# Fitting a nanobody to a methyltransferase surface

A binder that covers both oily and polar groups has a chemical account to settle: it must bury the first while replacing the water that solvated the second. The site studied here, on a SAM-dependent methyltransferase from Betaproteobacteria, posed that problem by mixing aromatic side chains with hydroxyls and exposed backbone. All structures and binding outcomes came from computational prediction, and none was measured experimentally.

Target sequence: MSKQTEPAVSLSTDQSVFLKSWLKRPMRTGAVAPSSNALARLITRDILPNAGPVIELGPGTGAFTRCILAKGVPECDLTLVENCPEFTALLRQRFPAARLLDMDVTRMRRRRDPWQSMQAQAVISGLPLLTMGMRAQWNVVGACMQSLQAGAALYQFTYMTRCPIAPEILTRMNLRAERIGSSLLNLPPASVYRIALNT

Starting nanobody: QVQLVESGGGLVQPGGSLRLSCAASGIIFNPLSMGWYRQAPGKQRELVARSYIGGPPEYADSVKGRFTISRDNDKSTVYLQMNSLKPEDTAVYYCNILLVLRGAFEAVTSWGQGTQVTVSS

Folding the sequences together gives this model.
Amino acid sequence: MSKQTEPAVSLSTDQSVFLKSWLKRPMRTGAVAPSSNALARLITRDILPNAGPVIELGPGTGAFTRCILAKGVPECDLTLVENCPEFTALLRQRFPAARLLDMDVTRMRRRRDPWQSMQAQAVISGLPLLTMGMRAQWNVVGACMQSLQAGAALYQFTYMTRCPIAPEILTRMNLRAERIGSSLLNLPPASVYRIALNT
Amino acid sequence: QVQLVESGGGLVQPGGSLRLSCAASGIIFNPLSMGWYRQAPGKQRELVARSYIGGPPEYADSVKGRFTISRDNDKSTVYLQMNSLKPEDTAVYYCNILLVLRGAFEAVTSWGQGTQVTVSS
Repeated sequence: MSKQTEPAVSLSTDQSVFLKSWLKRPMRTGAVAPSSNALARLITRDILPNAGPVIELGPGTGAFTRCILAKGVPECDLTLVENCPEFTALLRQRFPAARLLDMDVTRMRRRRDPWQSMQAQAVISGLPLLTMGMRAQWNVVGACMQSLQAGAALYQFTYMTRCPIAPEILTRMNLRAERIGSSLLNLPPASVYRIALNT
Repeated sequence: QVQLVESGGGLVQPGGSLRLSCAASGIIFNPLSMGWYRQAPGKQRELVARSYIGGPPEYADSVKGRFTISRDNDKSTVYLQMNSLKPEDTAVYYCNILLVLRGAFEAVTSWGQGTQVTVSS
């Protein structure tokens, strides 16, 4: 209750009604991702079954989540970060063995945050980072990098042709962003960026 | 329930200018992008310009320096100022909006019905 911030996922009544209707009939309401398997394979391409836990930010309905599990990651090694009540209810039903953290992703970064002990092989993010301000991006990206094994990366989905993370954040955190692929079947197209420490 | 209404198309001589506008209604989530695509007869629909909620706009190479996209978030309206028009710019111009509900697969896109731009010598 008191842990949510206004920029995270505070939905109005109208937004909640629309989202519930969309969840029941996504094709009627103009769903974007009919060819999402290509993007899901792309964003999960580096995941290995025996390489440690995986963190997913903003899993929504769990489309990427299914692909992570298909790569052989045990469900109990998957952490899902989601604070939208409509999606948390759905995710608990679909992935009961996964660790669901009902929290605002912008509050993940702390010095004694358990994220540092996670040692994740990858962070997979479906979050719309472009809609977040610089401070929110800083906190989310920082927490992701703290949670990763050495040499591991954050994989960020976007509908942009550029990395959605502000260049100042990449520079100040000594990060490199590389576009690892795109899907041209959608209008607009979508891309995946791999973000890792610059070495 | 998002509705898009394009206006501003028409017939113009080469070198002329047109301003397209697209008014969106029924938006209850902040649009990640609003923009313009075009489709000439016998060709595939192609990007012209996109205005993002954050960061700089994106243009097709063929229109850079001639076209300018702008956005009025208070009115949920996007504009395309088209200068130095060429016969190759002749096409139906479609407004497009992308709404992001939560994440990668919880997004909705909508298209307008299109407005004709004809550049004839």

Numbering is sequential along each chain and follows no antibody scheme. Substituted residues belong to the binder, and the partners they touched belong to the target. Each round modified the working design, the best so far, and only improvements were carried forward.

## Round 1: E58P, G103F and T109V

Glu58 in CDR2 hydrogen-bonded to target Thr161. In CDR3, Gly103 grazed Gly126, while Thr109 touched Val32 and paired backbones with Gly30. Owing to these substitutions, the predicted complex weakened greatly. No reliable pose emerged, and the loss could not be assigned to any one change.

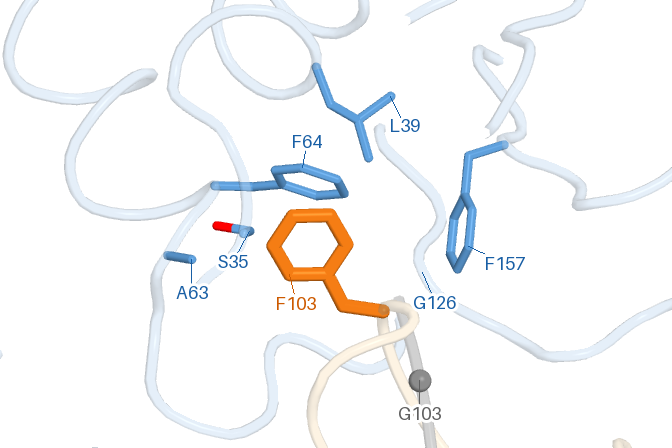
G103F near target Leu39, Phe64, Gly126 and Phe157, with the old side chain gray, the new one orange and target residues blue. Here and below, any dashes link polar atoms that lie close in one sampled model; the discussion ignores those that don't recur across predictions.

## Round 2: V108N

Val108 in CDR3 lay against target Phe18, Trp22 and Gly30. With asparagine there, the binder was predicted to engage far less readily. The pose became uncertain, probably because an amide is costly to desolvate against aromatic rings.

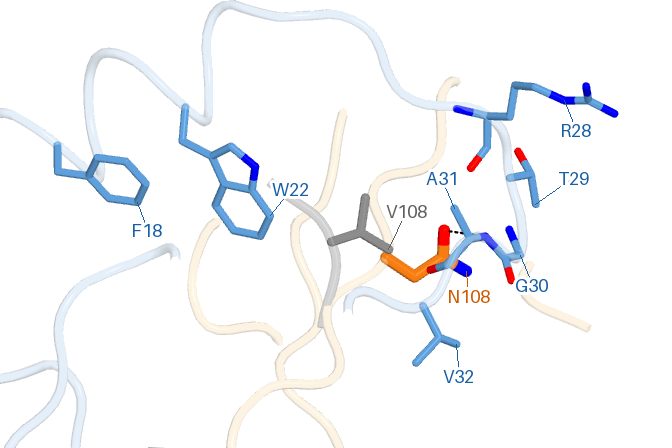
V108N with target Phe18, Trp22, Gly30 and Val32.

## Round 3: I53R

Ile53 in CDR2 packed against target Leu130 and Thr131. The result for arginine was that predicted binding held steady, so isoleucine stayed. Arg53 only brushed Gln15 and Thr131, and some contacts elsewhere lapsed. The tolerance suggested a peripheral position where a charge could remain solvated.

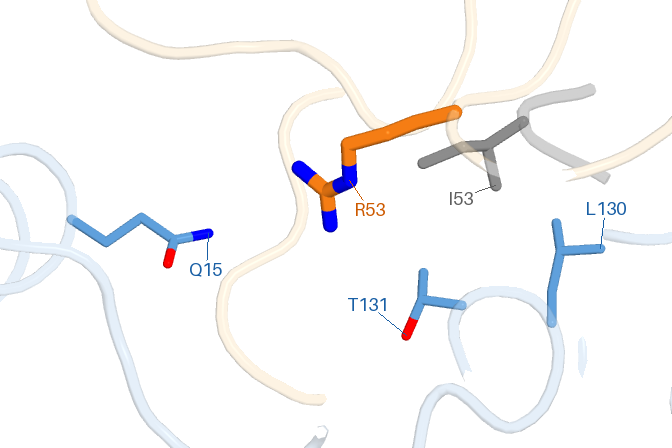
I53R with target Gln15, Leu130 and Thr131.

## Round 4: I28Q, L101Y and A107S

Ile28 in CDR1 touched target Asp14, Gln15 and Phe18. In CDR3, Leu101 met Phe18, Leu19 and Trp22, while Ala107 touched Tyr159 and paired backbones with Val32. Prediction placed the variant far below the working design. It found no dependable pose, perhaps because every substitution brought a polar group to largely nonpolar contacts.

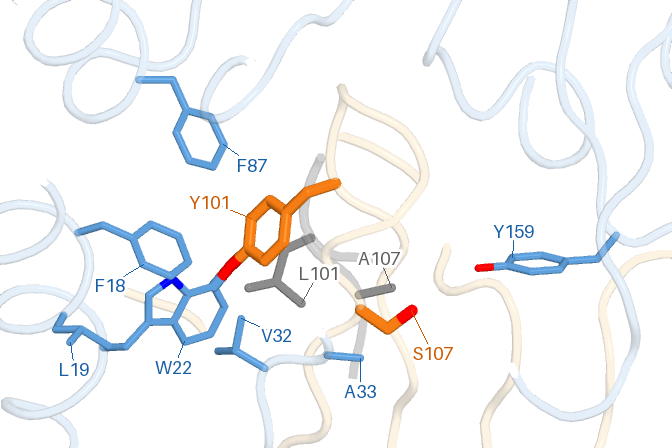
A107S and L101Y with target Phe18, Leu19, Trp22, Val32 and Tyr159.

## Round 5: R50Y, I53Y and V108A

Arg50 in CDR2 hydrogen-bonded to the backbone of target Tyr159, Ile53 covered Leu130 and Thr131, and Val108 met Phe18, Trp22 and Gly30. With these substitutions, the modelled complex weakened. Tyr50 traded the hydrogen bond for packing on Pro188, Tyr53 hardly reached Leu130, and Ala108 kept only Phe18. Binder Pro56 also lost its backbone bond to Arg162, so several losses may have added up.

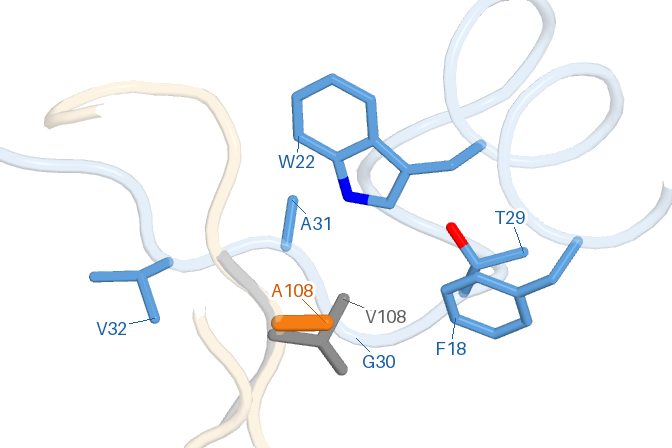
V108A with target Phe18, Trp22, Gly30 and Val32.

## Round 6: L32Y

Leu32 in CDR1 rested on target Leu130 and Tyr159. Carrying tyrosine, the binder was predicted to engage more readily, and it became the working design. Tyr32 kept both partners and added Thr131. Its larger ring probably filled this patch more completely.

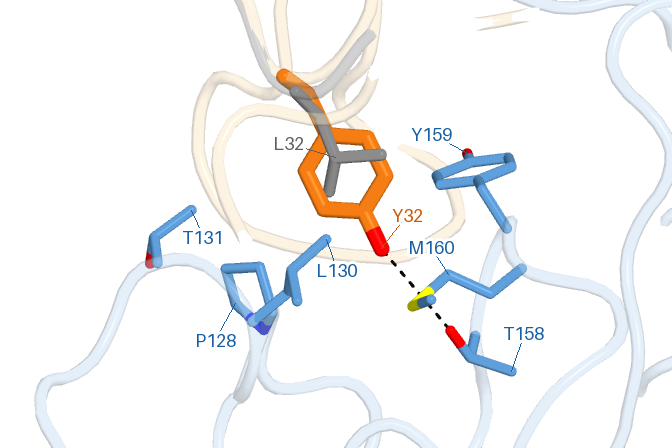
L32Y with target Pro128, Leu130, Thr131, Thr158 and Tyr159.

## Round 7: E58Y

Binder Glu58 now hydrogen-bonded to both the side chain and backbone of target Thr161. The upshot of tyrosine was that predicted binding deteriorated sharply. No trustworthy pose remained. A bulky phenol presumably could not reproduce the carboxylate's bonding geometry.

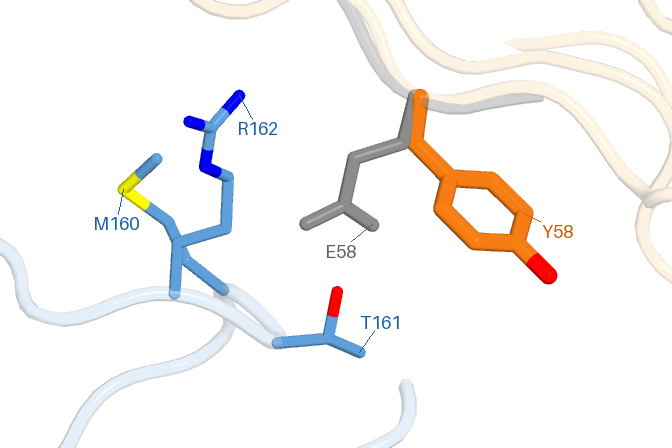
E58Y, laid onto the earlier design's pose, with target Met160, Thr161 and Arg162.

## Round 8: I28F, Y52L and L98R

Ile28 touched target Asp14, Gln15 and Phe18. Tyr52 in CDR2 covered Leu130 and Met160, and Leu98 in CDR3 met Tyr159 and Pro188. The variant's predicted binding fell far below that of the working design. Its pose was unresolved. Burying a charge at position 98 was one plausible cause, though it was not isolated.

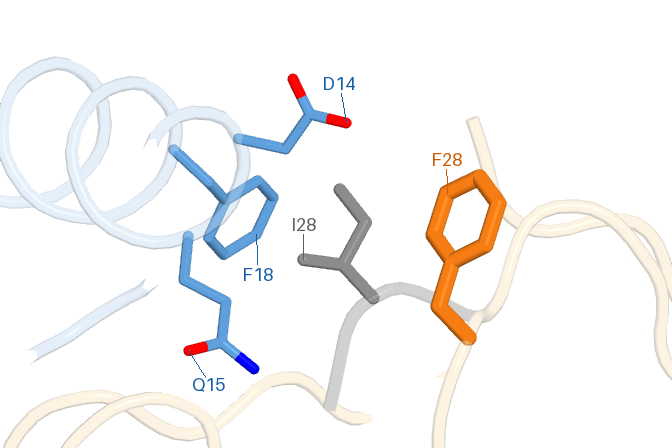
I28F, laid onto the earlier design's pose, with target Asp14, Gln15 and Phe18.

## Round 9: A104S, A107V and V108N

Ala104 in CDR3 touched target Phe64 and Phe157 and made a backbone hydrogen bond to Tyr159. Ala107 paired backbones with Val32, and Val108 met Phe18 and Gly30. Owing to this combination, the computed complex weakened severely. No pose was convincing. V108N had done the same alone, so little could be learned about its companions.

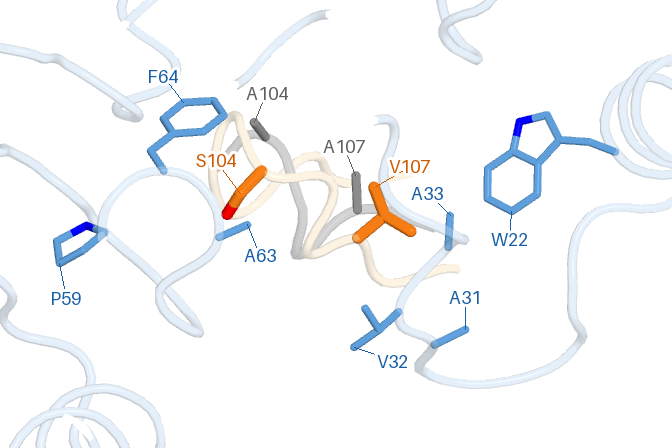
A104S and A107V with target Val32, Ala33, Ala63 and Phe64.

## Round 10: E58N

Binder Glu58 held target Thr161 through hydrogen bonds and packing. Given asparagine, the binder was predicted to associate far less readily. It had no reliable pose. Polarity alone seemed insufficient, implying a need for glutamate's reach, its charge or both.

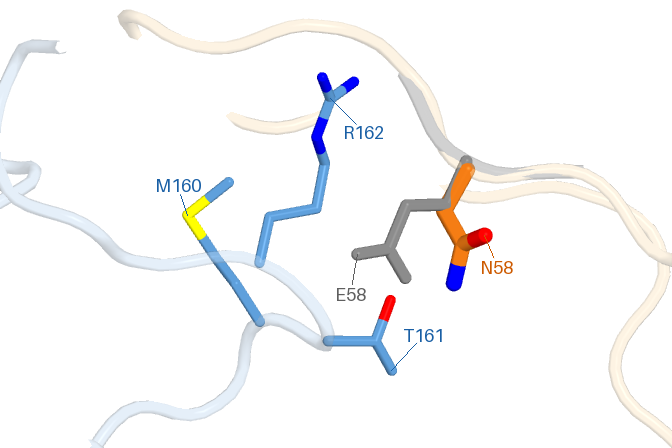
E58N, laid onto the earlier design's pose, with target Met160, Thr161 and Arg162.

## Round 11: L101T, G103N and F105L

Leu101 met target Phe18, Leu19 and Trp22, and Gly103 skimmed Gly126 and Tyr159. Phe105, also in CDR3, lay against Ser36, Ala63 and Phe64. The net effect was that predicted binding deteriorated greatly. Thr101 kept only Trp22, Leu105 kept only Phe64, and Asn103 grazed Gly58 and Gly60. Binder Arg102 lost its bond to Asn83, suggesting a disturbed loop as well as thinner packing.

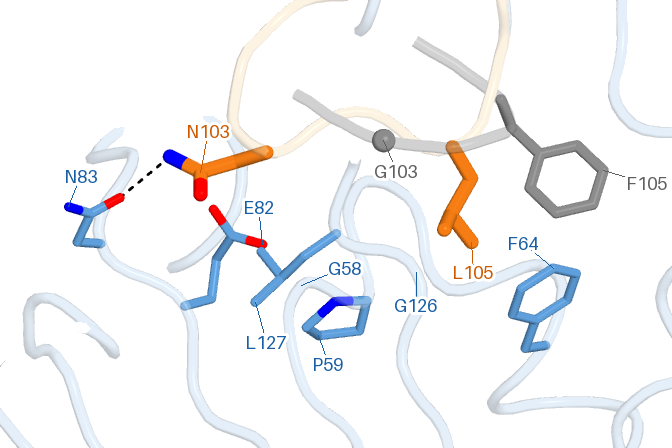
F105L and G103N with target Gly58, Phe64, Asn83 and Gly126.

## Round 12: I53M, R102F and A104Y

Ile53 touched target Leu130 and Thr131, and Ala104 sat against Phe64 and Phe157. Arg102 in CDR3 formed a salt bridge with Glu82, hydrogen-bonded to Asn83 and packed on Phe87. Prediction put this variant well beneath the working design. No credible pose was found. Phenylalanine could not have kept the salt bridge, and tyrosine may have crowded position 104.

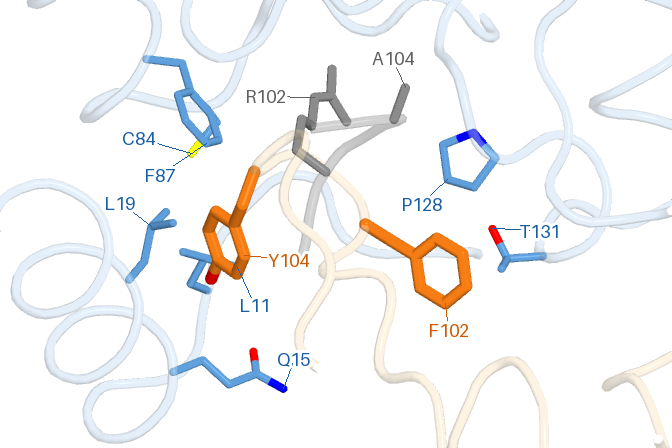
R102F and A104Y, laid onto the earlier design's pose, with target Leu19, Cys84, Phe87 and Pro128.

## Round 13: A104P, F105D and V108A

Ala104 touched target Phe64, Phe157 and Tyr159, Phe105 covered Ser36, Ala63 and Phe64, and Val108 met Phe18 and Gly30. Owing to these substitutions, the predicted complex strengthened, and all were carried forward. Pro104 packed on Ser36, Leu39 and Phe64, Asp105 hydrogen-bonded to Ser36, and Ala108 only grazed Phe18. Binder Tyr32 gained Pro128. Proline may have stiffened the loop while taking over nonpolar packing from Phe105, but the credit belonged to the set.

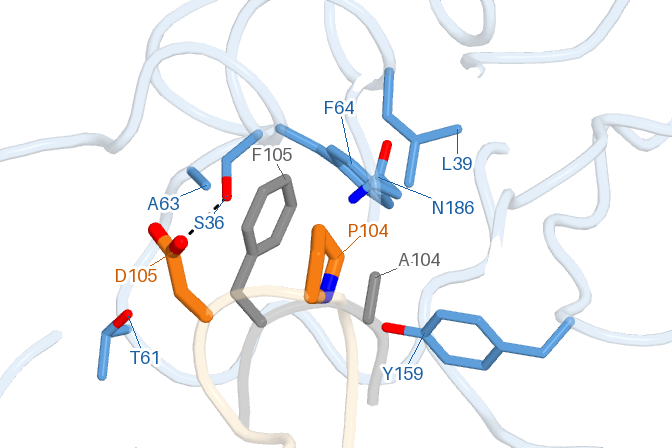
A104P and F105D with target Ser36, Leu39, Ala63 and Phe64.

## Round 14: P57G, L98N and L101F

Pro57 in CDR2 brushed target Arg162, Leu98 met Tyr159 and Pro188, and Leu101 touched Gln15, Phe18 and Leu19. So altered, the binder was predicted to engage much less readily. Gly57 made no lasting contact, Asn98 lost Tyr159, and Phe101 exchanged Gln15 for Trp22. Binder Val100 and Pro104 also shed contacts, hinting that CDR3 was seated less well.

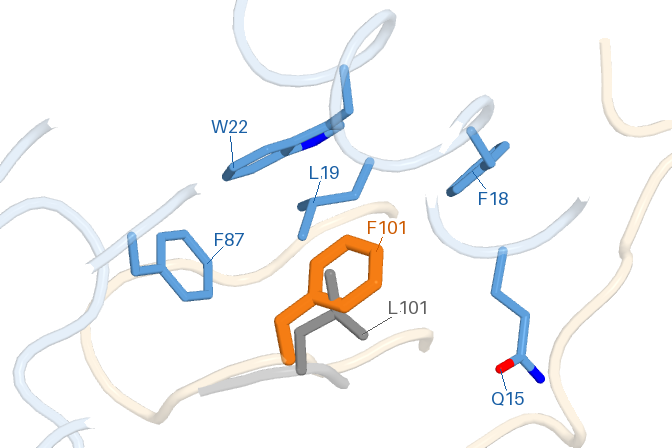
L101F with target Gln15, Phe18, Leu19 and Trp22.

## Round 15: I53Q, R102Q and T109Y

Ile53 covered target Leu130 and Thr131, and Thr109 now only skimmed Leu187. Arg102 bonded to Glu82 and Asn83 amid Gly58, Gly60, Phe87 and Leu127. The verdict was that predicted binding deteriorated markedly. Gln53 kept only Thr131, while Tyr109 gained packing on Leu187 and Pro188. Gln102 hydrogen-bonded to Glu82 but lost Asn83 and Leu127. Giving up the ion pair was a likely, though unisolated, cause.

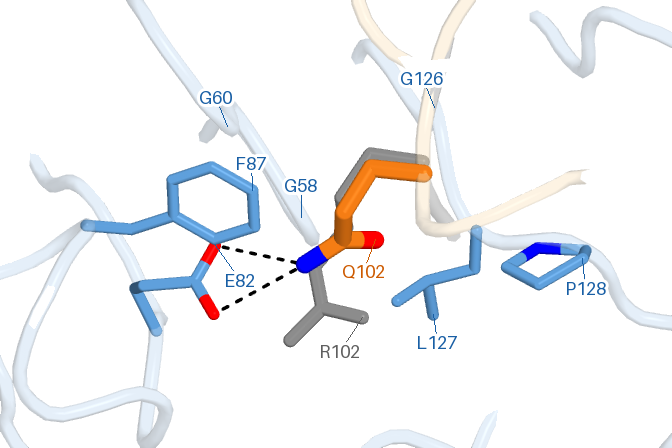
R102Q with target Gly58, Gly60, Glu82, Phe87 and Leu127.

## Round 16: P56I, D105S and E106K

Pro56 in CDR2 rested on target Arg162, and Asp105 bonded to Ser36. Glu106 in CDR3 hydrogen-bonded to the side chain and backbone of Thr61, beside Trp22, Gly60 and Phe87. The variant was predicted to fall far short of the working design. Its pose was indeterminate. Lysine cannot accept hydrogen bonds as a carboxylate does, which may explain part of the loss.

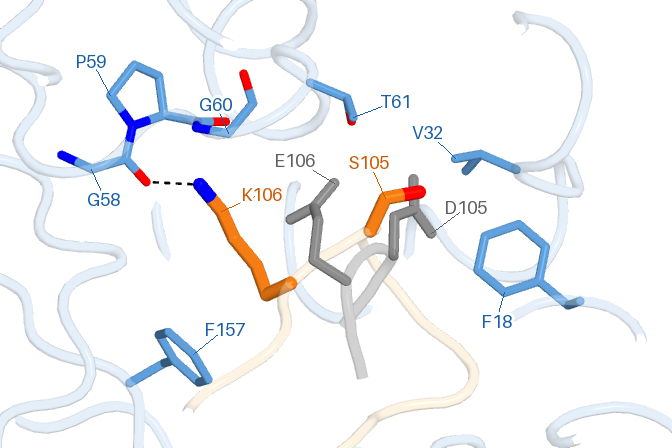
E106K and D105S with target Gly58, Pro59, Gly60 and Thr61.

## Round 17: G103S

Gly103 lightly touched target Gly126, Phe157 and Tyr159. Owing to the serine, the predicted complex weakened greatly. Ser103 gained a backbone hydrogen bond with Gly126, but the pose shifted: binder Pro104 lost Ser36 and Leu39, and Asp105 lost Ser36. Glycine's small size or conformational freedom probably let the loop seat itself.

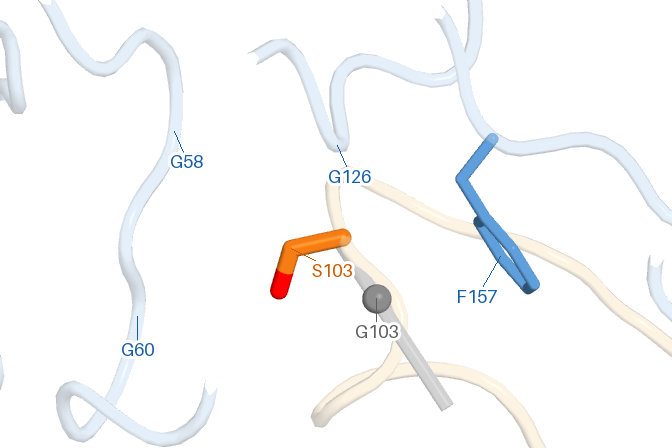
G103S with target Gly58, Gly60, Gly126 and Phe157.

## What the target asks of a binder

The best design, from round 13, carried L32Y, A104P, F105D and V108A. It was predicted to bind far better than the starting nanobody, although its modelled interface was only moderately confident.

Final sequence: QVQLVESGGGLVQPGGSLRLSCAASGIIFNPYSMGWYRQAPGKQRELVARSYIGGPPEYADSVKGRFTISRDNDKSTVYLQMNSLKPEDTAVYYCNILLVLRGPDEAATSWGQGTQVTVSS

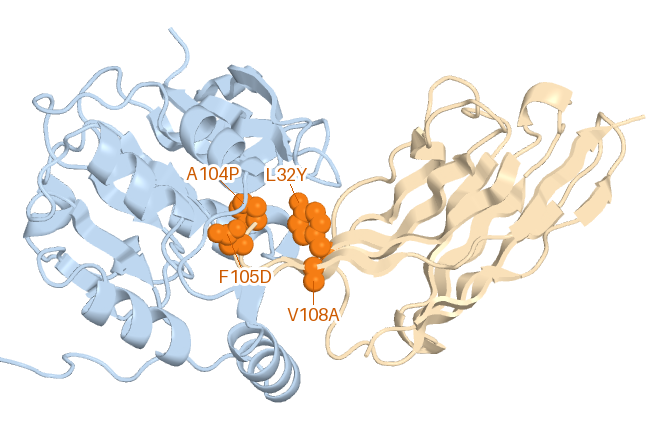
The final complex, with the target pale blue, the binder pale orange and side chains that differ from the start as orange spheres.

The predictions favored charged anchors with specific partners: binder Glu58 at target Thr161, Arg102 at Glu82 and Asn83, and Glu106 at Thr61. Only Glu58 was tested alone.

Around these anchors they favored nonpolar cover. Binder Tyr32 packed on target Pro128, Leu130 and Tyr159, and in the final model also hydrogen-bonded to Thr158. Binder Tyr52, Leu98 and Val100 covered the same region, while Ile28, Phe29 and Leu101 met target Phe18. Within CDR3, the preferred arrangement was glycine at 103, followed by proline against target Leu39 and Phe64 and aspartate bonded to Ser36.

Binder position 53 tolerated arginine, and 108 accommodated valine or, in combination, alanine. The predictions argued against asparagine at 108, replacing Glu58, and adding even a small side chain at 103, where a new hydrogen bond did not repay the displacement of the loop.